The starting design is a nanobody that sits against the strands and neighbouring loops of its target, the ATP synthase epsilon chain from Alphaproteobacteria.

Target: MSDTTNLEIVTPSMVLVSEPVEMVVVPGADGQIGALPRHSKVMSTLDRGIVNIYNDSKISSRVMIDGGIVEINENSVVILAERAEKLDKVNKQILEEKLLDLKAQQNDTDPNISSLAAKNSSFLSAVLENIE

Starting nanobody: EVQLVESGGGLVQPGGSLRLSCAASGYTVSDWSTGWYRQAPGKGREFVAAIYFPGVIFYADSVKGRFTISRDNSKNTVYLQMNSLRAEDTAVYYCAASRGFRIDTGYWGQGTQVTVSS

In silico complex, binder last:
Amino acid sequence: MSDTTNLEIVTPSMVLVSEPVEMVVVPGADGQIGALPRHSKVMSTLDRGIVNIYNDSKISSRVMIDGGIVEINENSVVILAERAEKLDKVNKQILEEKLLDLKAQQNDTDPNISSLAAKNSSFLSAVLENIE
Amino acid sequence: EVQLVESGGGLVQPGGSLRLSCAASGYTVSDWSTGWYRQAPGKGREFVAAIYFPGVIFYADSVKGRFTISRDNSKNTVYLQMNSLRAEDTAVYYCAASRGFRIDTGYWGQGTQVTVSS
């Protein structure tokens, strides 16, 4: 008997994931949280980390997020993230080129540009380290 | 019924400020998520800022440091304070709201025009 909960991973601009899953493990601020069907209500902030999505009793996909919030209910899990990237089918070359551009922007004399570029470059570096 | 009414748009010079209001009825703004989106002529609608029901706030990179979203629960209203306005901020600004984190699938206002020109 396969029991599932409805997972959504969203950013302010788009829905990155919307599917039934057997379990999802999220990087909560106080540690990993496993969300199964009929889980009690939980809301937690999330650290940067990997969301592990389980089907067929194994990890079927992984999503890197850069902080956010999770809401877990009996039959749903909704993750809100400012940045999110699916790890399974990314184009590594495109991300590496974007990272080089961001690293160059980190040297900009405008602290608003360099600060934002540093944050974005840190996230893309973490994504690239987890592609395999 | 859920309704959202934007106001506060207008014509302003570059570097100026405007405050947009999204007056909500049919729900309580502190229990829902509300966001601002904008659409310039001939372009797609883009995210500007959002305040989600738990209190989390996100901004688009292009407006960080210049725009501030807030809500006033006593007036059931969400605001967008826009400072240091630029020509590229010219657009129709829409507020939208939903019960969850997917604001774009919820209810939308009719929009208010913001024009930044010298």

Numbering runs sequentially along each chain, without an antibody scheme. The structures and binding effects here, however plausible, are computed and have not been measured.

The binder's CDR2 (Y52, F53, P54, V56 and F58) covers a largely hydrophobic surface that includes target P12, M43, I69 and L80. In CDR3, F101 rests on target I69, V78 and L80, while R102 forms a salt bridge with target E8. The framework adds contacts around target P12, E82 and L116. Every substitution below is made in the binder, on the current lead.

## Candidate 1: P54F + F58E

Problem: Does P54F + F58E reduce predicted affinity?

Solution: Yes, sharply. P54 lies against target M43 and I69, and F58 against P12, L80, A81 and E82, but the variant has no reliable pose. Glutamate may be repelled by E82, or phenylalanine may crowd position 54; the effects cannot be separated.

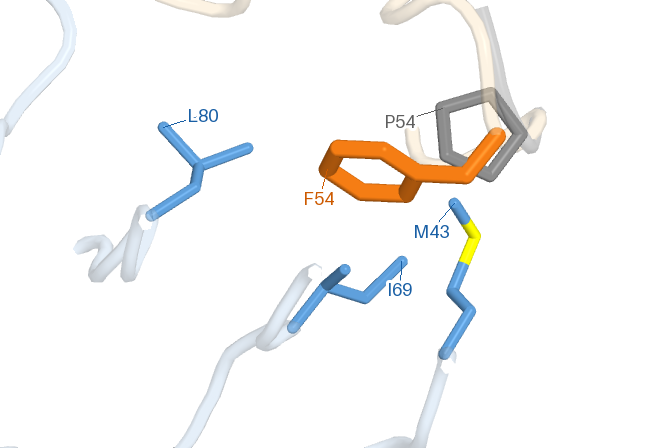
P54F, overlaid on the starting pose, near target M43, I69 and L80, with the old side chain gray, the new one orange and target residues blue. Here and below, any dashes link polar atoms that lie close in one sampled model; the text goes by what most predictions agree on, which may be fewer bonds.

## Candidate 2: Y52F

Problem: How does Y52F alter recognition of the target?

Solution: Predicted recognition worsens greatly. Y52 touches target L80, which phenylalanine should also manage, yet docking becomes uncertain. The hydroxyl seems to matter, though the contacts do not show why.

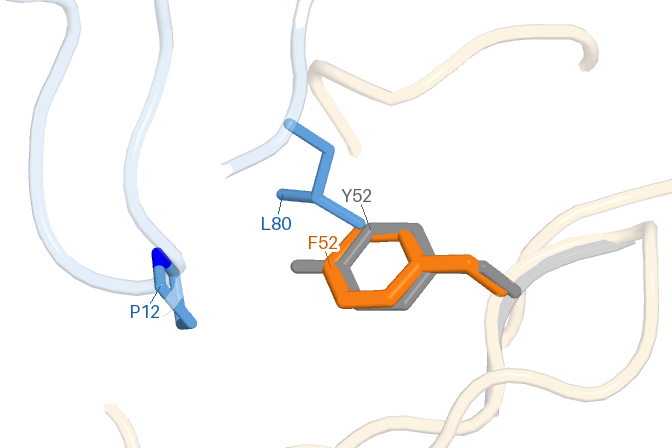
Y52F beside target P12 and L80.

## Candidate 3: F53E

Problem: Is F53E an improvement over the current lead?

Solution: No, it is a predicted step backward. F53 leans on target M43, and glutamate leaves the placement unresolved. A negative charge probably suits neither that methionine nor the target's nearby E71.

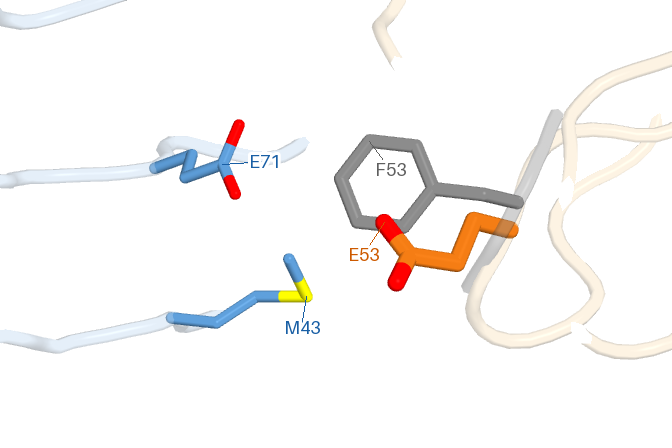
F53E beside target M43 and E71.

## Candidate 4: Y52H

Problem: Does binding survive Y52H intact?

Solution: No, it is expected to weaken severely. With no dependable pose, histidine shows no replacement for tyrosine's contact with target L80. Another ring, even a polar one, is apparently not enough.

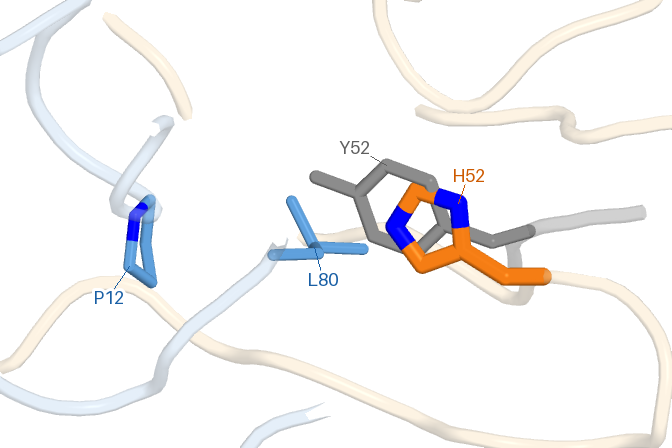
Y52H beside target P12 and L80.

## Candidate 5: F101L

Problem: How does F101L look for binding?

Solution: Promising: modelled binding improves, and this becomes the current lead. Leucine keeps phenylalanine's contacts with target I69, V78 and L80 and also reaches E71, while binder R102 loses touch with target V15. A smaller, branched side chain may settle better among these aliphatic residues.

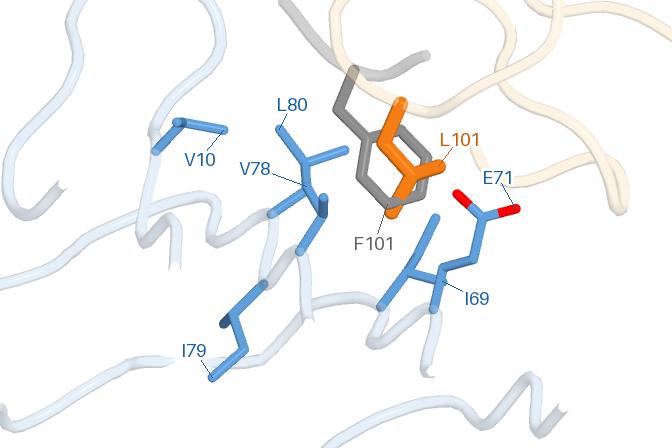
F101L among target I69, E71, V78 and L80.

## Candidate 6: L101D

Problem: Does L101D reduce predicted affinity?

Solution: Yes, heavily. Leucine's snug seat on target I69, V78 and L80 gives way to an uncertain pose. Aspartate is similarly branched, but burying its charge there, close to target E71, is probably costly.

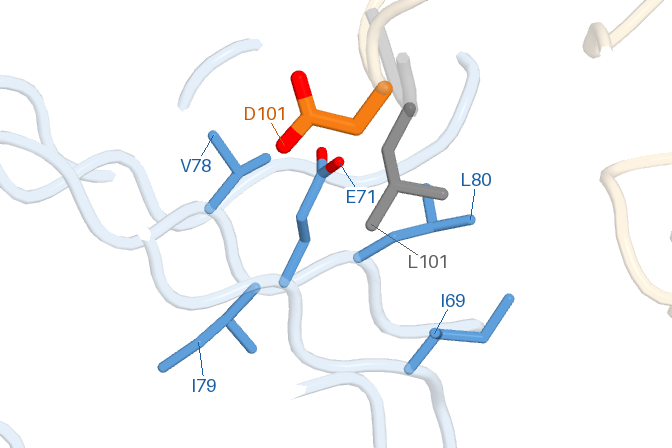
L101D, overlaid on the lead's pose, near target I69, E71, V78 and L80.

## Candidate 7: P54L + V56L

Problem: How does P54L + V56L alter recognition?

Solution: Predicted recognition worsens. In the lead, P54 only grazes target M43 and I69; L54 packs against I69 alone. L56 keeps valine's contact with I69 and adds G68. The added packing does not explain the decline, though extra bulk or a loop loosened by losing proline might.

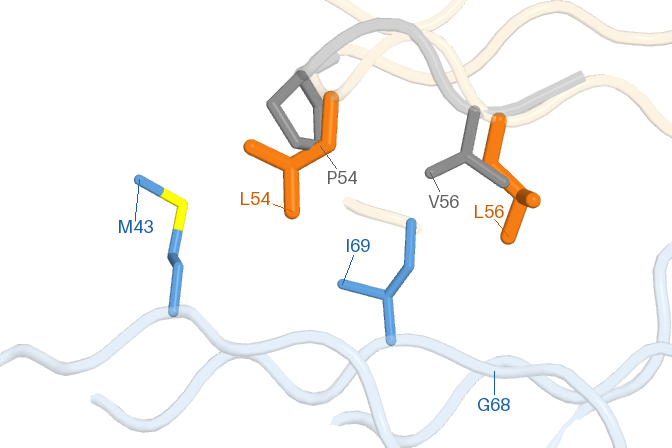
P54L + V56L beside target M43, G68 and I69.

## Candidate 8: R102W

Problem: Is R102W an improvement over the current lead?

Solution: No, it is a large predicted step backward. Arginine pairs with target E8 and lies against V10, whereas the tryptophan variant finds no convincing position. Tryptophan offers hydrophobic surface but cannot form the salt bridge, a likely cause.

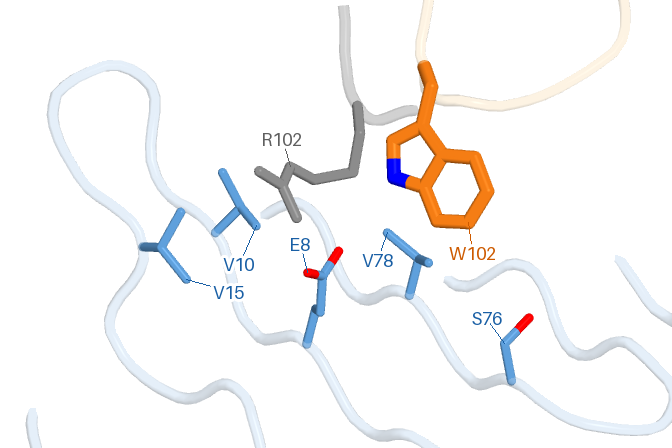
R102W near target E8, V10 and V15.

## Candidate 9: F53V

Problem: Does binding survive F53V intact?

Solution: Yes, and it is predicted to improve, so V53 joins L101 in the current lead. Valine touches target M43 just as phenylalanine does. That contact apparently needs no ring, but it does not explain the gain.

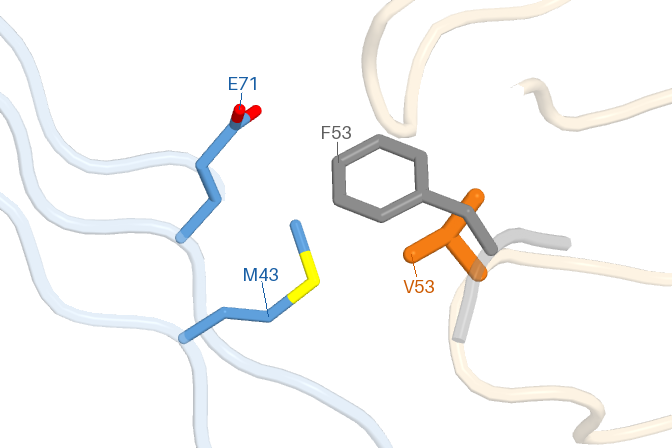
F53V beside target M43 and E71.

## Candidate 10: R102W with V53 in place

Problem: How does R102W look for binding in this background?

Solution: Poor; modelled binding deteriorates badly. The lead still has arginine on target E8 and V10, and tryptophan again leaves docking in doubt. The change in CDR2 does not seem to make that arginine dispensable.

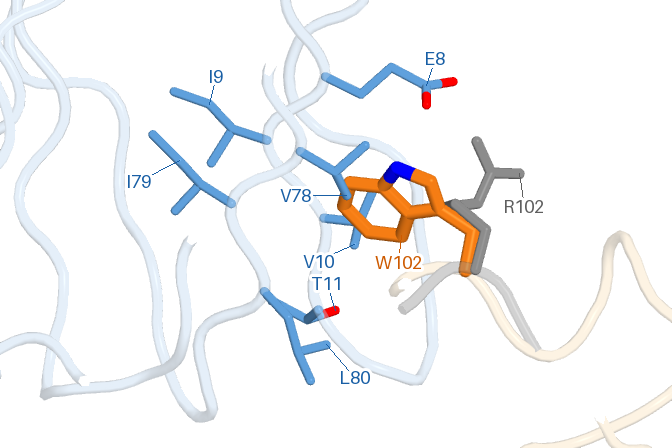
R102W, overlaid on the lead's pose, near target E8, V10 and V78.

## Candidate 11: V53Y + F58Y

Problem: Does V53Y + F58Y reduce predicted affinity?

Solution: No, affinity seems to increase, and both tyrosines enter the current lead. Y53 keeps the contact with target M43 and adds a hydrogen bond to E71. Y58 holds target P12, L80 and E82 but releases A81.

Elsewhere, binder F47 gains target S13, while binder Y52 and L101 lose I69 and E71, respectively. The hydrogen bond is an appealing explanation, but neither substitution is tested alone.

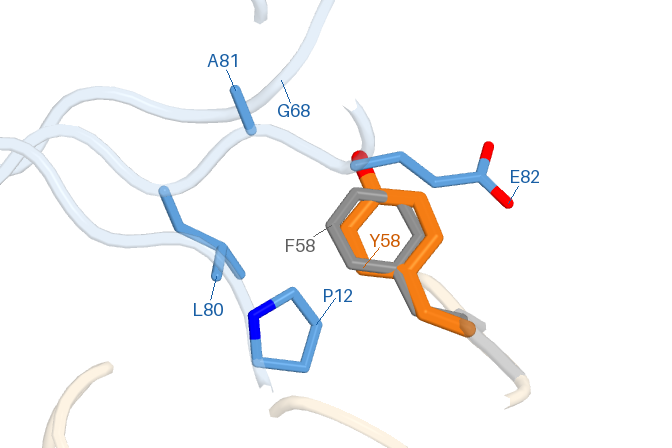
F58Y near target P12, L80, A81 and E82.

## Candidate 12: Y52I + R102H

Problem: How does Y52I + R102H alter recognition?

Solution: Predicted recognition becomes much worse. Tyrosine's contact with target L80 and arginine's with E8 and V10 are disturbed together, and no trustworthy pose emerges. Isoleucine lacks the ring and hydroxyl, while histidine is short and mostly neutral, so either could be responsible.

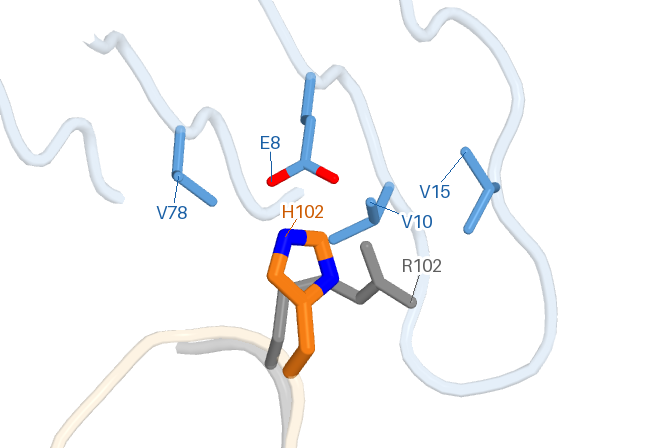
R102H, overlaid on the lead's pose, near target E8, V10 and V15.

## Candidate 13: Y58D

Problem: Is Y58D an improvement over the current lead?

Solution: No, predicted binding falls far behind. Y58 spans target P12, L80 and E82; with aspartate, the binder cannot be placed reliably. Losing that broad ring and putting an acid near E82 may both hurt.

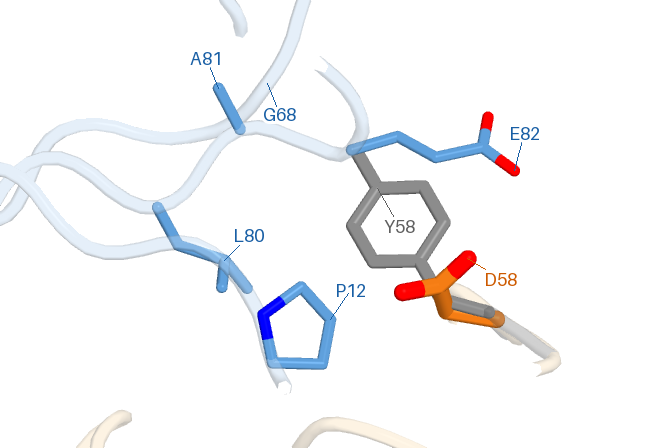
Y58D, overlaid on the lead's pose, near target P12, L80 and E82.

## Candidate 14: L101M + R102Q

Problem: Does binding survive L101M + R102Q intact?

Solution: No, it is expected to weaken drastically, and the pose becomes unclear. Methionine might still cover leucine's patch of target I69, V78 and L80, but neutral glutamine cannot replace arginine's salt bridge to E8. That makes R102Q the likelier cause, without isolating it.

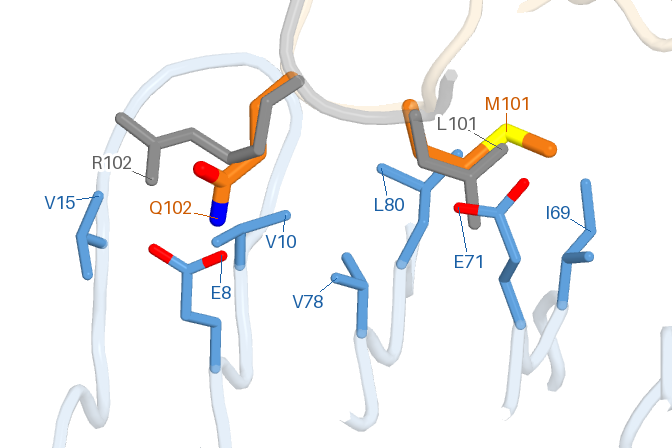
L101M + R102Q, overlaid on the lead's pose, near target E8, V10, I69, V78 and L80.

## Candidate 15: Y58K

Problem: How does Y58K look for binding?

Solution: Very poor; modelled binding deteriorates steeply. Lysine could in principle pair with target E82, but no settled pose replaces tyrosine's packing there and on P12 and L80. Since both charges fare badly, the ring is probably what counts.

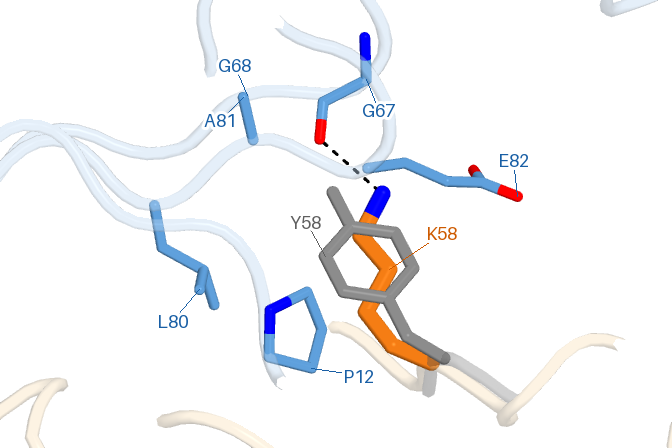
Y58K near target P12, L80 and E82.

## What this target wants

The best design is candidate 11, carrying F53Y + F58Y + F101L relative to the start. Its modelled interface is confident, and it is predicted to bind far better than the starting nanobody.

Final nanobody: EVQLVESGGGLVQPGGSLRLSCAASGYTVSDWSTGWYRQAPGKGREFVAAIYYPGVIYYADSVKGRFTISRDNSKNTVYLQMNSLRAEDTAVYYCAASRGLRIDTGYWGQGTQVTVSS

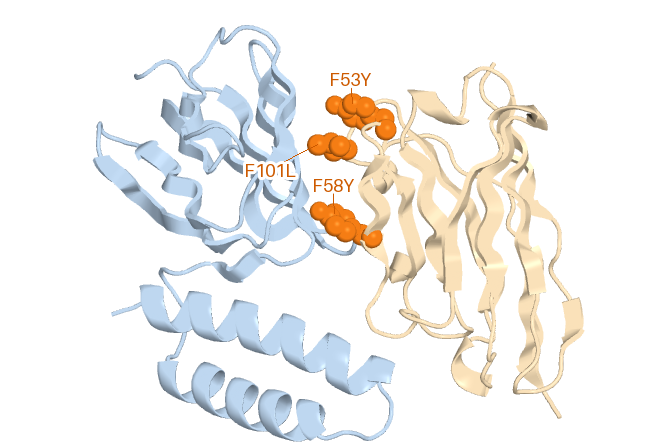
The final complex, with the target pale blue, the binder pale orange and side chains that differ from the start as orange spheres.

The predictions favor hydrophobic coverage of the target's strands, with polar partners for the acidic residues alongside. In CDR3, that means leucine at binder position 101, over target I69, V78 and L80, and arginine at 102, paired with target E8.

In CDR2, they favor tyrosine at 52 against target L80, and an aromatic ring at 58 across P12, L80 and E82. Position 53 accepts varied uncharged side chains against target M43, with tyrosine also reaching E71. Compact P54 and V56 are best retained beside target I69, though they are only changed in combinations.

The framework contacts, including binder F47 on target P12 and binder K64's salt bridge to target E82, remain untested. The predictions argue against acids at binder positions 53, 58 and 101, lysine at 58, and replacing Y52 or R102.